# Fitting a Nanobody to a Greasy Surface Ringed with Acids

A surface that mixes oily and charged groups poses an awkward chemical problem. Hydrophobic side chains must find hydrophobic partners, charges must meet opposite charges, and exposed strand backbone offers hydrogen bonds to a partner that can come close enough. The target here is a DUF4258 domain-containing protein from bacteria, and the binder is a nanobody, whose three variable loops are called CDR1, CDR2 and CDR3. No laboratory test stands behind this account: the structures and the effects on binding are all model predictions.

Target sequence: MLDVVFIWNEEPGGNVEHIADNNLYPEDIECAYETALRFGISRSSGRQIFYGQAGDDSEILVVYEELDATTWYVVTAYRVGEEG

Starting nanobody, the first parent sequence: DVQLVESGGGLVQPGGSLRLSCAASGRTFSDDTIGWFRQAPGKAREFVVAILPDGRTADAVSLEGRFTISRDNAKNTVYLQINSLRPEDTAVYYCASSTTLRPRGLVLPGGYDYWGQGTLVTVSS

Backbone model:
Amino acid sequence: MLDVVFIWNEEPGGNVEHIADNNLYPEDIECAYETALRFGISRSSGRQIFYGQAGDDSEILVVYEELDATTWYVVTAYRVGEEG
Amino acid sequence: DVQLVESGGGLVQPGGSLRLSCAASGRTFSDDTIGWFRQAPGKAREFVVAILPDGRTADAVSLEGRFTISRDNAKNTVYLQINSLRPEDTAVYYCASSTTLRPRGLVLPGGYDYWGQGTLVTVSS
Repeated sequence: MLDVVFIWNEEPGGNVEHIADNNLYPEDIECAYETALRFGISRSSGRQIFYGQAGDDSEILVVYEELDATTWYVVTAYRVGEEG
Repeated sequence: DVQLVESGGGLVQPGGSLRLSCAASGRTFSDDTIGWFRQAPGKAREFVVAILPDGRTADAVSLEGRFTISRDNAKNTVYLQINSLRPEDTAVYYCASSTTLRPRGLVLPGGYDYWGQGTLVTVSS
């Protein structure tokens, strides 16, 4: 089955540290994608987004870039209603 | 042999509506994930909506809920209702099925095993 691989940069300044500022972790993003049924494009940035549920069942919005069709880099993520 | 046949395409005015059909033969599709994709000239196929075997649906939020999928298992047929049509909706619309897709991966064309030949929707400008 063809599926998406998320790229996680754990170095200082990388996307793991960035989403941790919003109390989200790679496993929350992976969990949200597992059940995601809503996909779109941000009007303000033109970047791709999806909605899903984090590990604690809260709804999150994930902003990502496609490095290729199945390799995605998470730019940011936050819980719906807490947008930063 | 498995076949998916789309129908219902045509020329419509902006603001109009169309209902596309995807009739399956060669297998019962009630246990399949069925997706609709579209392709405008010169562009890649784009995910529109999908329906899972359990009845849950997925959609592209950028289409603003104008596209609704439904399934009639007795007729082995899936429908795509398109409302508030816009010129940018002009494309060939394809239905596709997979026996293995779960929510994960349903937006990816490469996860679908069978494809129809497409039906053209043209929205006049």

Residues are numbered sequentially along each chain. On the target, the site combines Leu2, Leu37, Phe39 and Trp72 with the acids Asp3, Glu34 and Glu66, while Arg38 supplies a positive charge. The model gave no dependable placement for the starting nanobody, so the early steps have no reliable contacts to interpret. Each step was compared with the parent sequence, meaning the best design so far.

**Step 1.** The edits Pro103Gln and Arg104Asn, both in CDR3, were together predicted to impair binding, and the parent sequence was kept. They replaced a rigid residue with a flexible polar one and a positive charge with a neutral amide. Losing that charge may have mattered on a target rich in acids, but neither design had a trustworthy pose to show it.

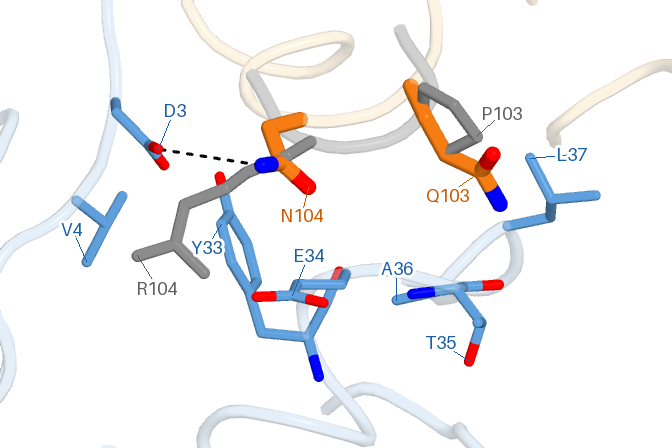
Close-up of Arg104Asn and Pro103Gln, with the old side chains gray, the new ones orange and target residues, including Asp3, Tyr33 and Glu34, blue. Dashes in these pictures mark polar contacts in a single prediction; the description keeps to bonds found in a majority of the models.

**Step 2.** Asp59Tyr, in CDR2, ranked lower than the parent sequence and was not carried forward. The edit exchanged a small acid for a large aromatic ring. With no dependable pose before or after, the contacts do not explain the result.

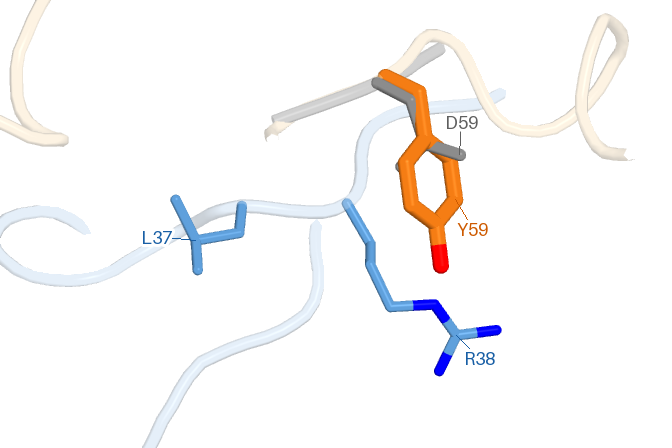
Close-up of Asp59Tyr with target residues Leu37 and Arg38.

**Step 3.** Gly105Tyr placed an aromatic side chain in CDR3 where there had been none. It was computed to be unfavorable, so Gly105 stayed. Glycine is the smallest and most flexible residue, and the loop may have needed that freedom; this is an inference, since neither pose was reliable.

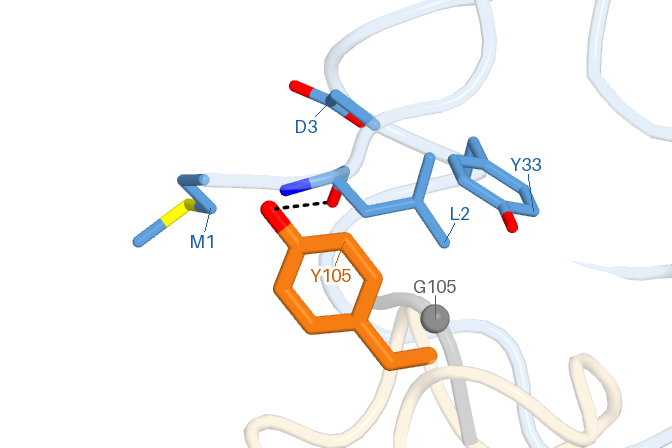
Close-up of Gly105Tyr with target residues Met1, Leu2, Asp3 and Tyr33.

**Step 4.** Arg56Asn in CDR2 was combined with Gly105Lys in CDR3, and the pair ranked lower. The parent sequence was unchanged. One edit removed a positive charge and the other added one, so the total charge stayed the same. Added bulk at position 105 is again a possible cause, but the two effects cannot be separated.

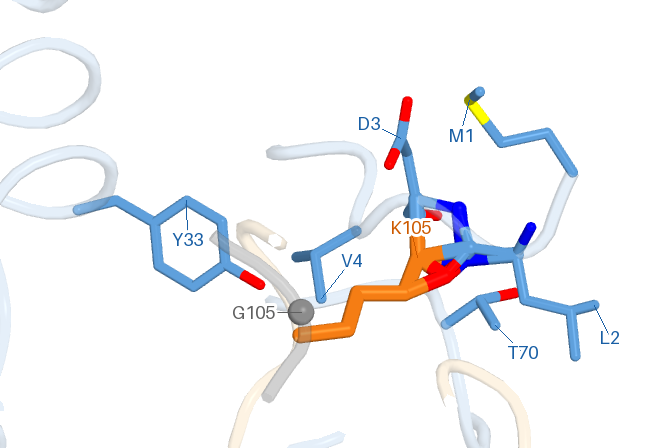
Close-up of Gly105Lys with target residues including Asp3, Val4, Tyr33 and Thr70.

**Step 5.** Leu101Asp and Gly105Asp brought two acids into CDR3. Together they were predicted to impair binding and were set aside. Repulsion from the target's acids is tempting as an explanation, yet it cannot be the whole story at position 105, where the pair containing lysine had also ranked lower. No reliable contacts were available to settle the matter.

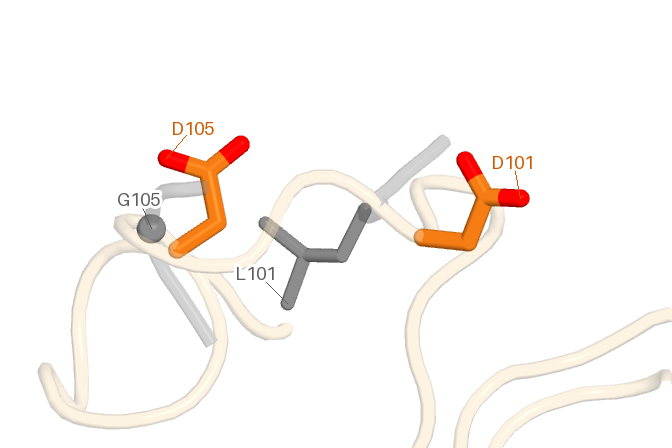
Close-up of Gly105Asp and Leu101Asp, with the old binder laid onto the new pose and no target residue near enough to be drawn.

**Step 6.** Asp59Thr in CDR2 and Val107Ile in CDR3 were computed to be favorable as a pair, and both entered the parent sequence. The model now gave a dependable pose. Thr59 formed backbone-to-backbone hydrogen bonds with the target strand at Leu37 and Phe39, while Ile107 lay against Phe39 and Trp72. Isoleucine's slightly larger hydrophobic side chain plausibly suited those aromatic neighbors, though the pair does not show how much each edit contributed.

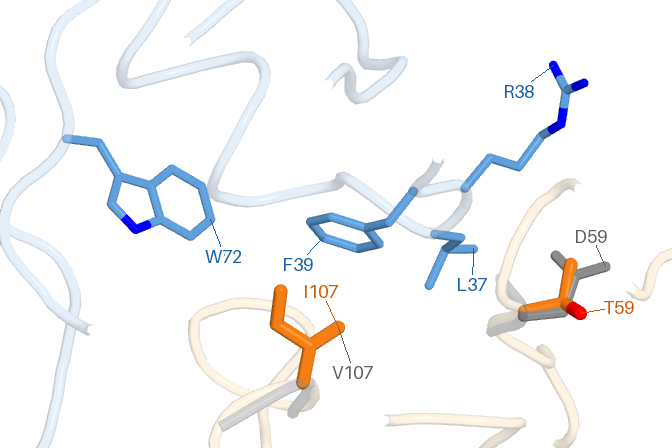
Close-up of Asp59Thr and Val107Ile with target residues Leu37, Arg38, Phe39 and Trp72.

**Step 7.** Thr57Ser in CDR2 and Leu106Asp in CDR3 ranked lower together, leaving the parent sequence as it was. Thr57 and Leu106 had each made only slight contact with the target's Leu37, and the edited design lost its dependable pose. A charged aspartate would be a poor partner for leucine, which may account for part of the loss.

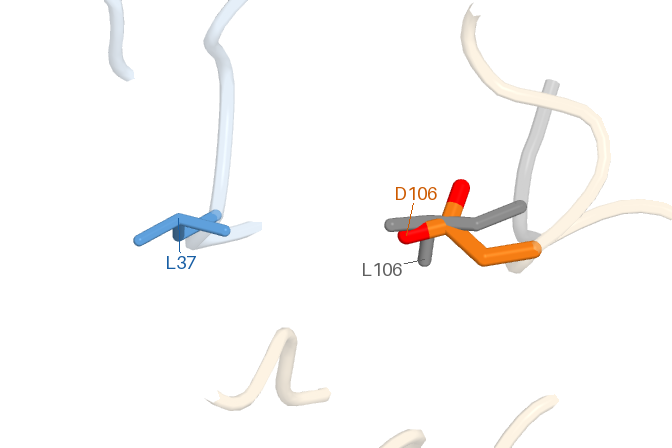
Close-up of Leu106Asp with target residue Leu37.

**Step 8.** Arg56Gly in CDR2 and Pro103Leu in CDR3 were predicted to impair binding severely, so neither was kept. In the parent sequence, Arg56 lay along the target's Leu37, and Pro103 lightly touched Glu34 and Thr35. No reliable pose remained after the edits. Glycine has no side chain with which to cover Leu37, a likely but unisolated part of the loss.

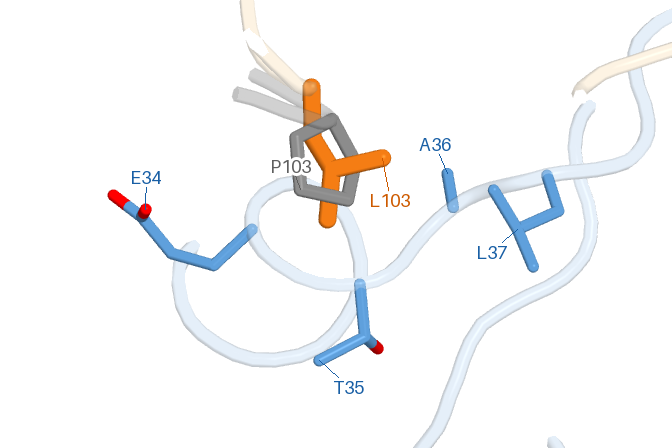
Close-up of Pro103Leu with target residues Glu34, Thr35, Ala36 and Leu37.

**Step 9.** Leu108Glu, a single edit in CDR3, was computed to be unfavorable and was not adopted. Leu108 had rested against the target's Leu2 and Asp3; with glutamate, the pose was no longer dependable. In this sequence context, an acid was probably a poorer match than leucine for a site containing both a hydrophobic residue and another acid.

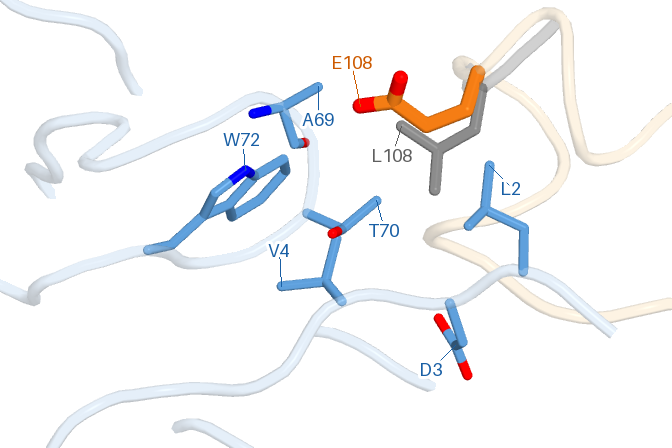
Close-up of Leu108Glu, with the variant laid onto the earlier design's pose, near target residues including Leu2, Asp3, Thr70 and Trp72.

**Step 10.** Ala58Asp in CDR2 and Gly110Tyr in CDR3 ranked far lower as a pair, and the parent sequence stood. Ala58 had fitted against the target's Leu37, while Gly110 had made a slight contact with Leu2. Neither contact survived in a reliable pose. Replacing a small nonpolar group with a larger charged one beside Leu37 is a plausible cause, although Gly110Tyr may have contributed.

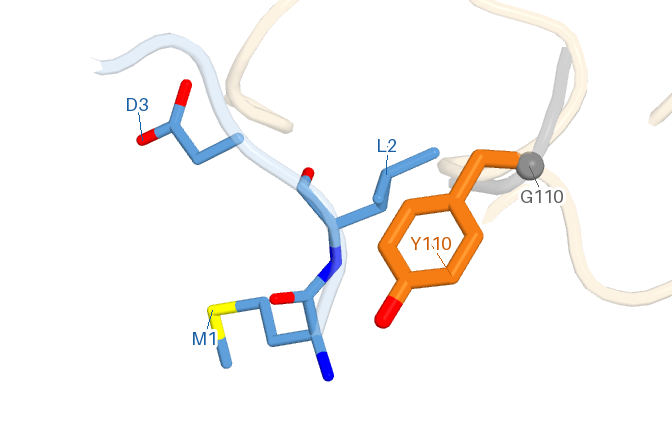
Close-up of Gly110Tyr, with the variant laid onto the earlier design's pose, near target residues Met1, Leu2 and Asp3.

**Step 11.** Thr57Ile, made alone in CDR2, was predicted to improve binding and joined the parent sequence. Its own contact hardly changed: Ile57, like Thr57, only grazed the target's Leu37. Elsewhere, the Arg102 side chain gained hydrogen bonds to the backbone of Glu34 and Ala36. A backbone hydrogen bond to Tyr33 now came from Arg104 instead of Gly105. The contacts do not show how the edit led to these changes.

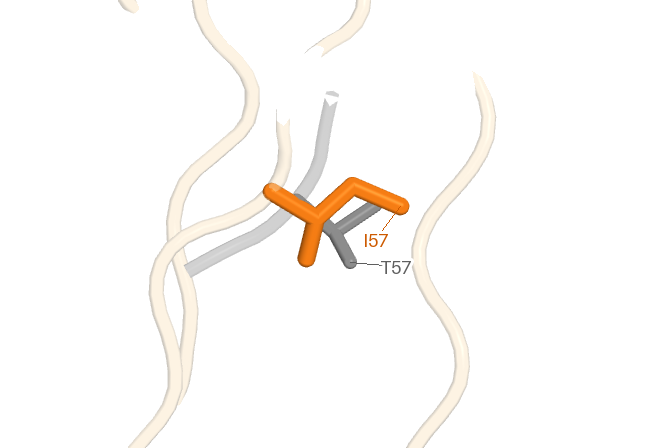
Close-up of Thr57Ile, with no target residue near enough to be drawn.

**Step 12.** Arg104Asp and Leu108Trp, both in CDR3, were computed to be strongly unfavorable together, and both were dropped. Arg104 had formed salt bridges with the target's Asp3, Glu30 and Glu34, besides hydrogen bonding to the backbone of Val4. Leu108 had lain against Leu2 and Thr70. Aspartate would turn attraction to those acids into repulsion, a likely contributor, while the effect of tryptophan remains unseparated.

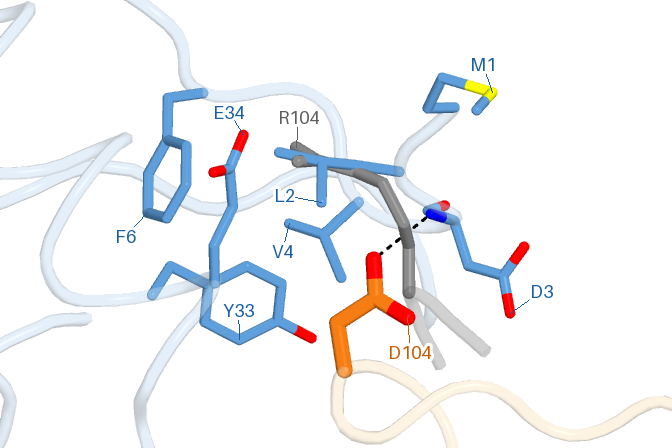
Close-up of Arg104Asp with target residues including Asp3, Val4, Tyr33 and Glu34.

**Step 13.** Ala58Tyr in CDR2 was paired with Ile107Lys in CDR3. The pair ranked far lower, and the parent sequence was retained. Before the edits, Ala58 contacted the target's Leu37 and Ile107 covered Phe39 and Trp72; afterward, no dependable pose remained. Lysine's charge is ill suited to that hydrophobic pocket of contacts, though the bulk of Tyr58 could also have done harm.

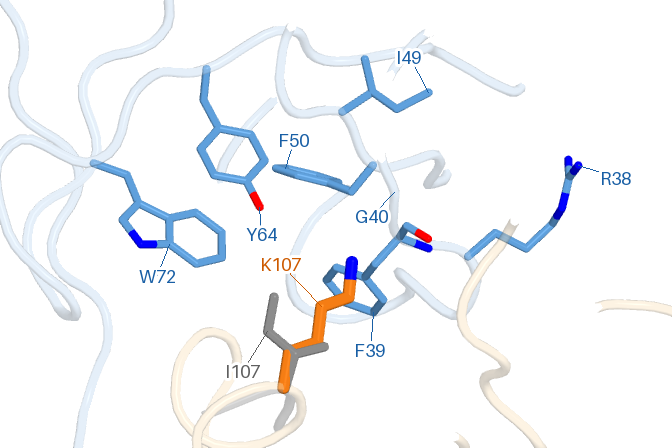
Close-up of Ile107Lys, with the variant laid onto the earlier design's pose, near target residues including Phe39, Tyr64 and Trp72.

**Step 14.** Asp32Tyr in CDR1 was combined with Leu108Glu in CDR3. Together they were predicted to improve binding greatly, and both were carried forward. The contacts do not readily explain why. Position 32 had no steady target contact before or after, and Glu108 kept contact with Leu2 but sat near Glu66, a like charge. The pose shifted: Leu52 reached Leu37, and Arg102 packed against Met1 and Asp3, while Arg102 lost its hydrogen bonds to the Glu34 and Ala36 backbone and Arg104 lost its salt bridge with Asp3. Leu108Glu alone had ranked lower in step 9, before Ile57 was present, so its effect appears to depend on context.

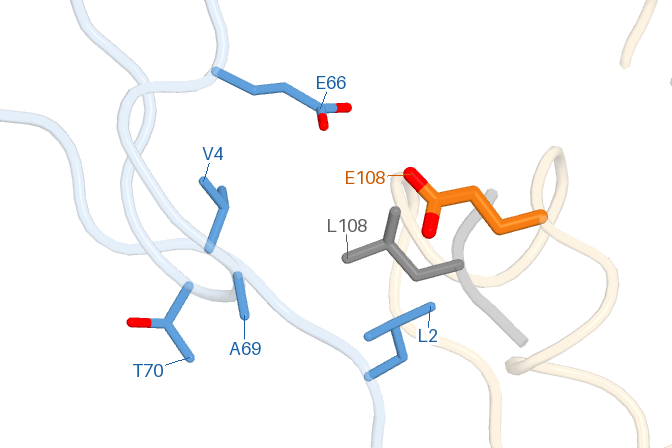
Close-up of Leu108Glu with target residues including Leu2, Glu66, Ala69 and Thr70.

**Step 15.** Thr59Ser in CDR2 and Arg102Tyr in CDR3 were together computed to be strongly unfavorable; neither was kept. Thr59 had supplied the backbone pairing with the target's Leu37 and Phe39, and Arg102 had formed salt bridges with Asp3 and Glu34. The edited design had no reliable pose. Tyrosine cannot replace arginine's positive charge between two acids, which probably explains some of the damage.

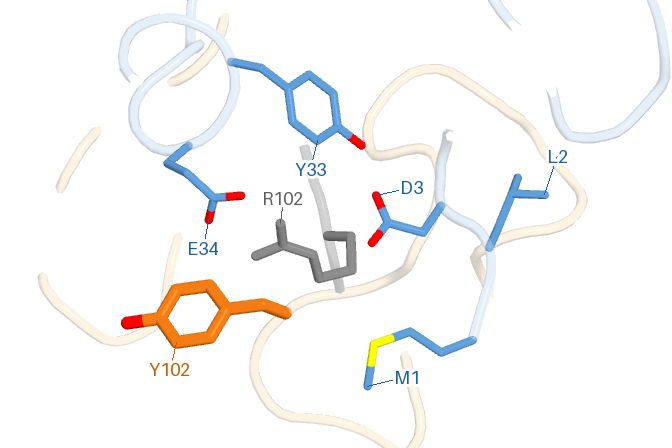
Close-up of Arg102Tyr, with the variant laid onto the earlier design's pose, near target residues Met1, Leu2, Asp3, Tyr33 and Glu34.

**Step 16.** Ala58Phe, a lone edit in CDR2, ranked far lower and was rejected. Ala58 had touched the target's Leu37, whereas Phe58 packed on Phe39 and Ile41 in a different pose. The new contacts were hydrophobic, so greasiness alone was not enough. The larger ring probably could not fit where alanine had been.

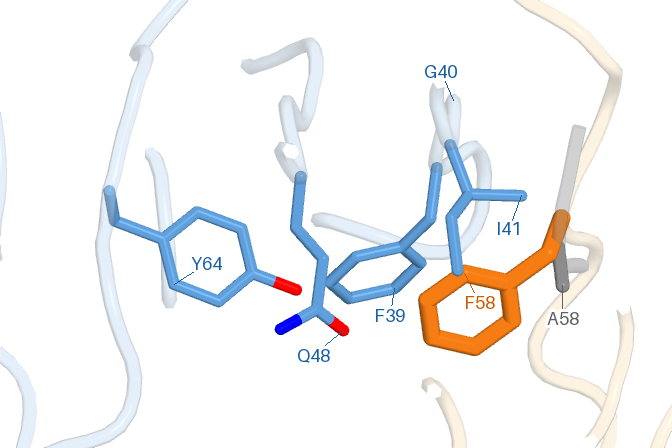
Close-up of Ala58Phe, with the old binder laid onto the new pose, near target residues including Phe39, Ile41 and Tyr64.

**Step 17.** Arg102Leu and Gly105Tyr, both in CDR3, were predicted to impair binding severely, and the parent sequence was kept. Leu102 still packed on the target's Asp3, as did Tyr105, and Arg104 gained contact with Ala69. Against this, the salt bridges from Arg102 to Asp3 and Glu34 disappeared, as did contacts from Leu52 to Leu37 and Thr100 to Met1, and a hydrogen bond from Arg104 to the Asp3 backbone. Leucine's lack of charge offers a plausible partial reason.

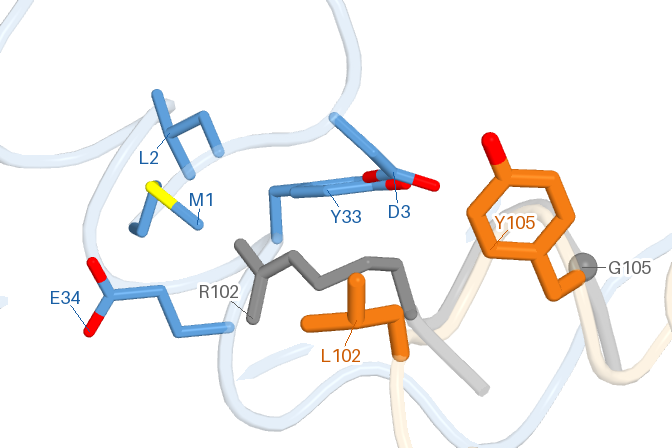
Close-up of Arg102Leu and Gly105Tyr with target residues Met1, Leu2, Asp3, Tyr33 and Glu34.

The best design overall was the parent sequence established in step 14, which ranked far higher than the starting nanobody. It carries Asp32Tyr, Thr57Ile, Asp59Thr, Val107Ile and Leu108Glu.

Final sequence: DVQLVESGGGLVQPGGSLRLSCAASGRTFSDYTIGWFRQAPGKAREFVVAILPDGRIATAVSLEGRFTISRDNAKNTVYLQINSLRPEDTAVYYCASSTTLRPRGLIEPGGYDYWGQGTLVTVSS

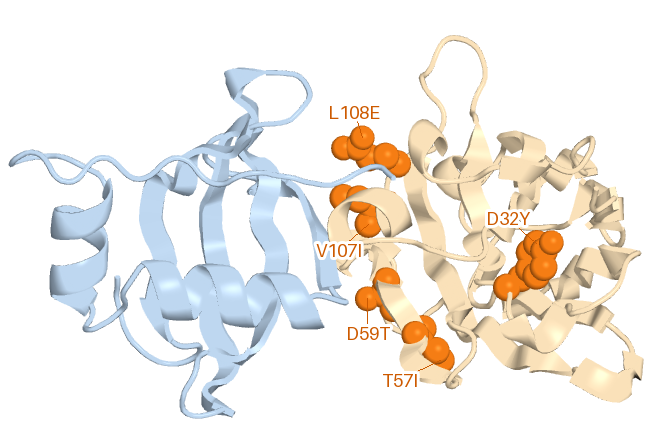
The whole final complex, with the target pale blue, the binder pale orange and the side chains that differ from the start shown as orange spheres.

What does this target want from a binder? At the CDR2 edge, the predictions favor a small residue at 58, since aspartate, tyrosine and phenylalanine all ranked far lower there, phenylalanine on its own. Arg56 and Leu52 also cover the target's Leu37. Threonine at 59 accompanies backbone pairing with Leu37 and Phe39, and isoleucine at 57 helped when tested alone. Nearby, the framework residue Val61 packs on Arg38, Phe39 and Tyr51, while Glu64 forms a salt bridge with Arg38; neither was varied.

In CDR3, the predictions favor positive charge at 102 and 104, facing the acids around Asp3 and Glu34, and a hydrophobic residue at 107 against Phe39. Every replacement of Arg102 or Arg104 ranked lower, but always alongside another edit. Glycine looks best left at 105: tyrosine alone ranked lower, as did every pair that altered it. Pro103 contacts Tyr33 and Glu34, and both pairs that replaced it ranked lower.

Position 108 calls for caution. Glutamate ranked lower alone but was part of a greatly improved pair with Tyr32, despite lying near Glu66. The predictions favor that combination without explaining it. More generally, they advise against bulk at 58, acids facing Asp3 and Glu34 from position 104, and charge in place of the hydrophobic residue at 107.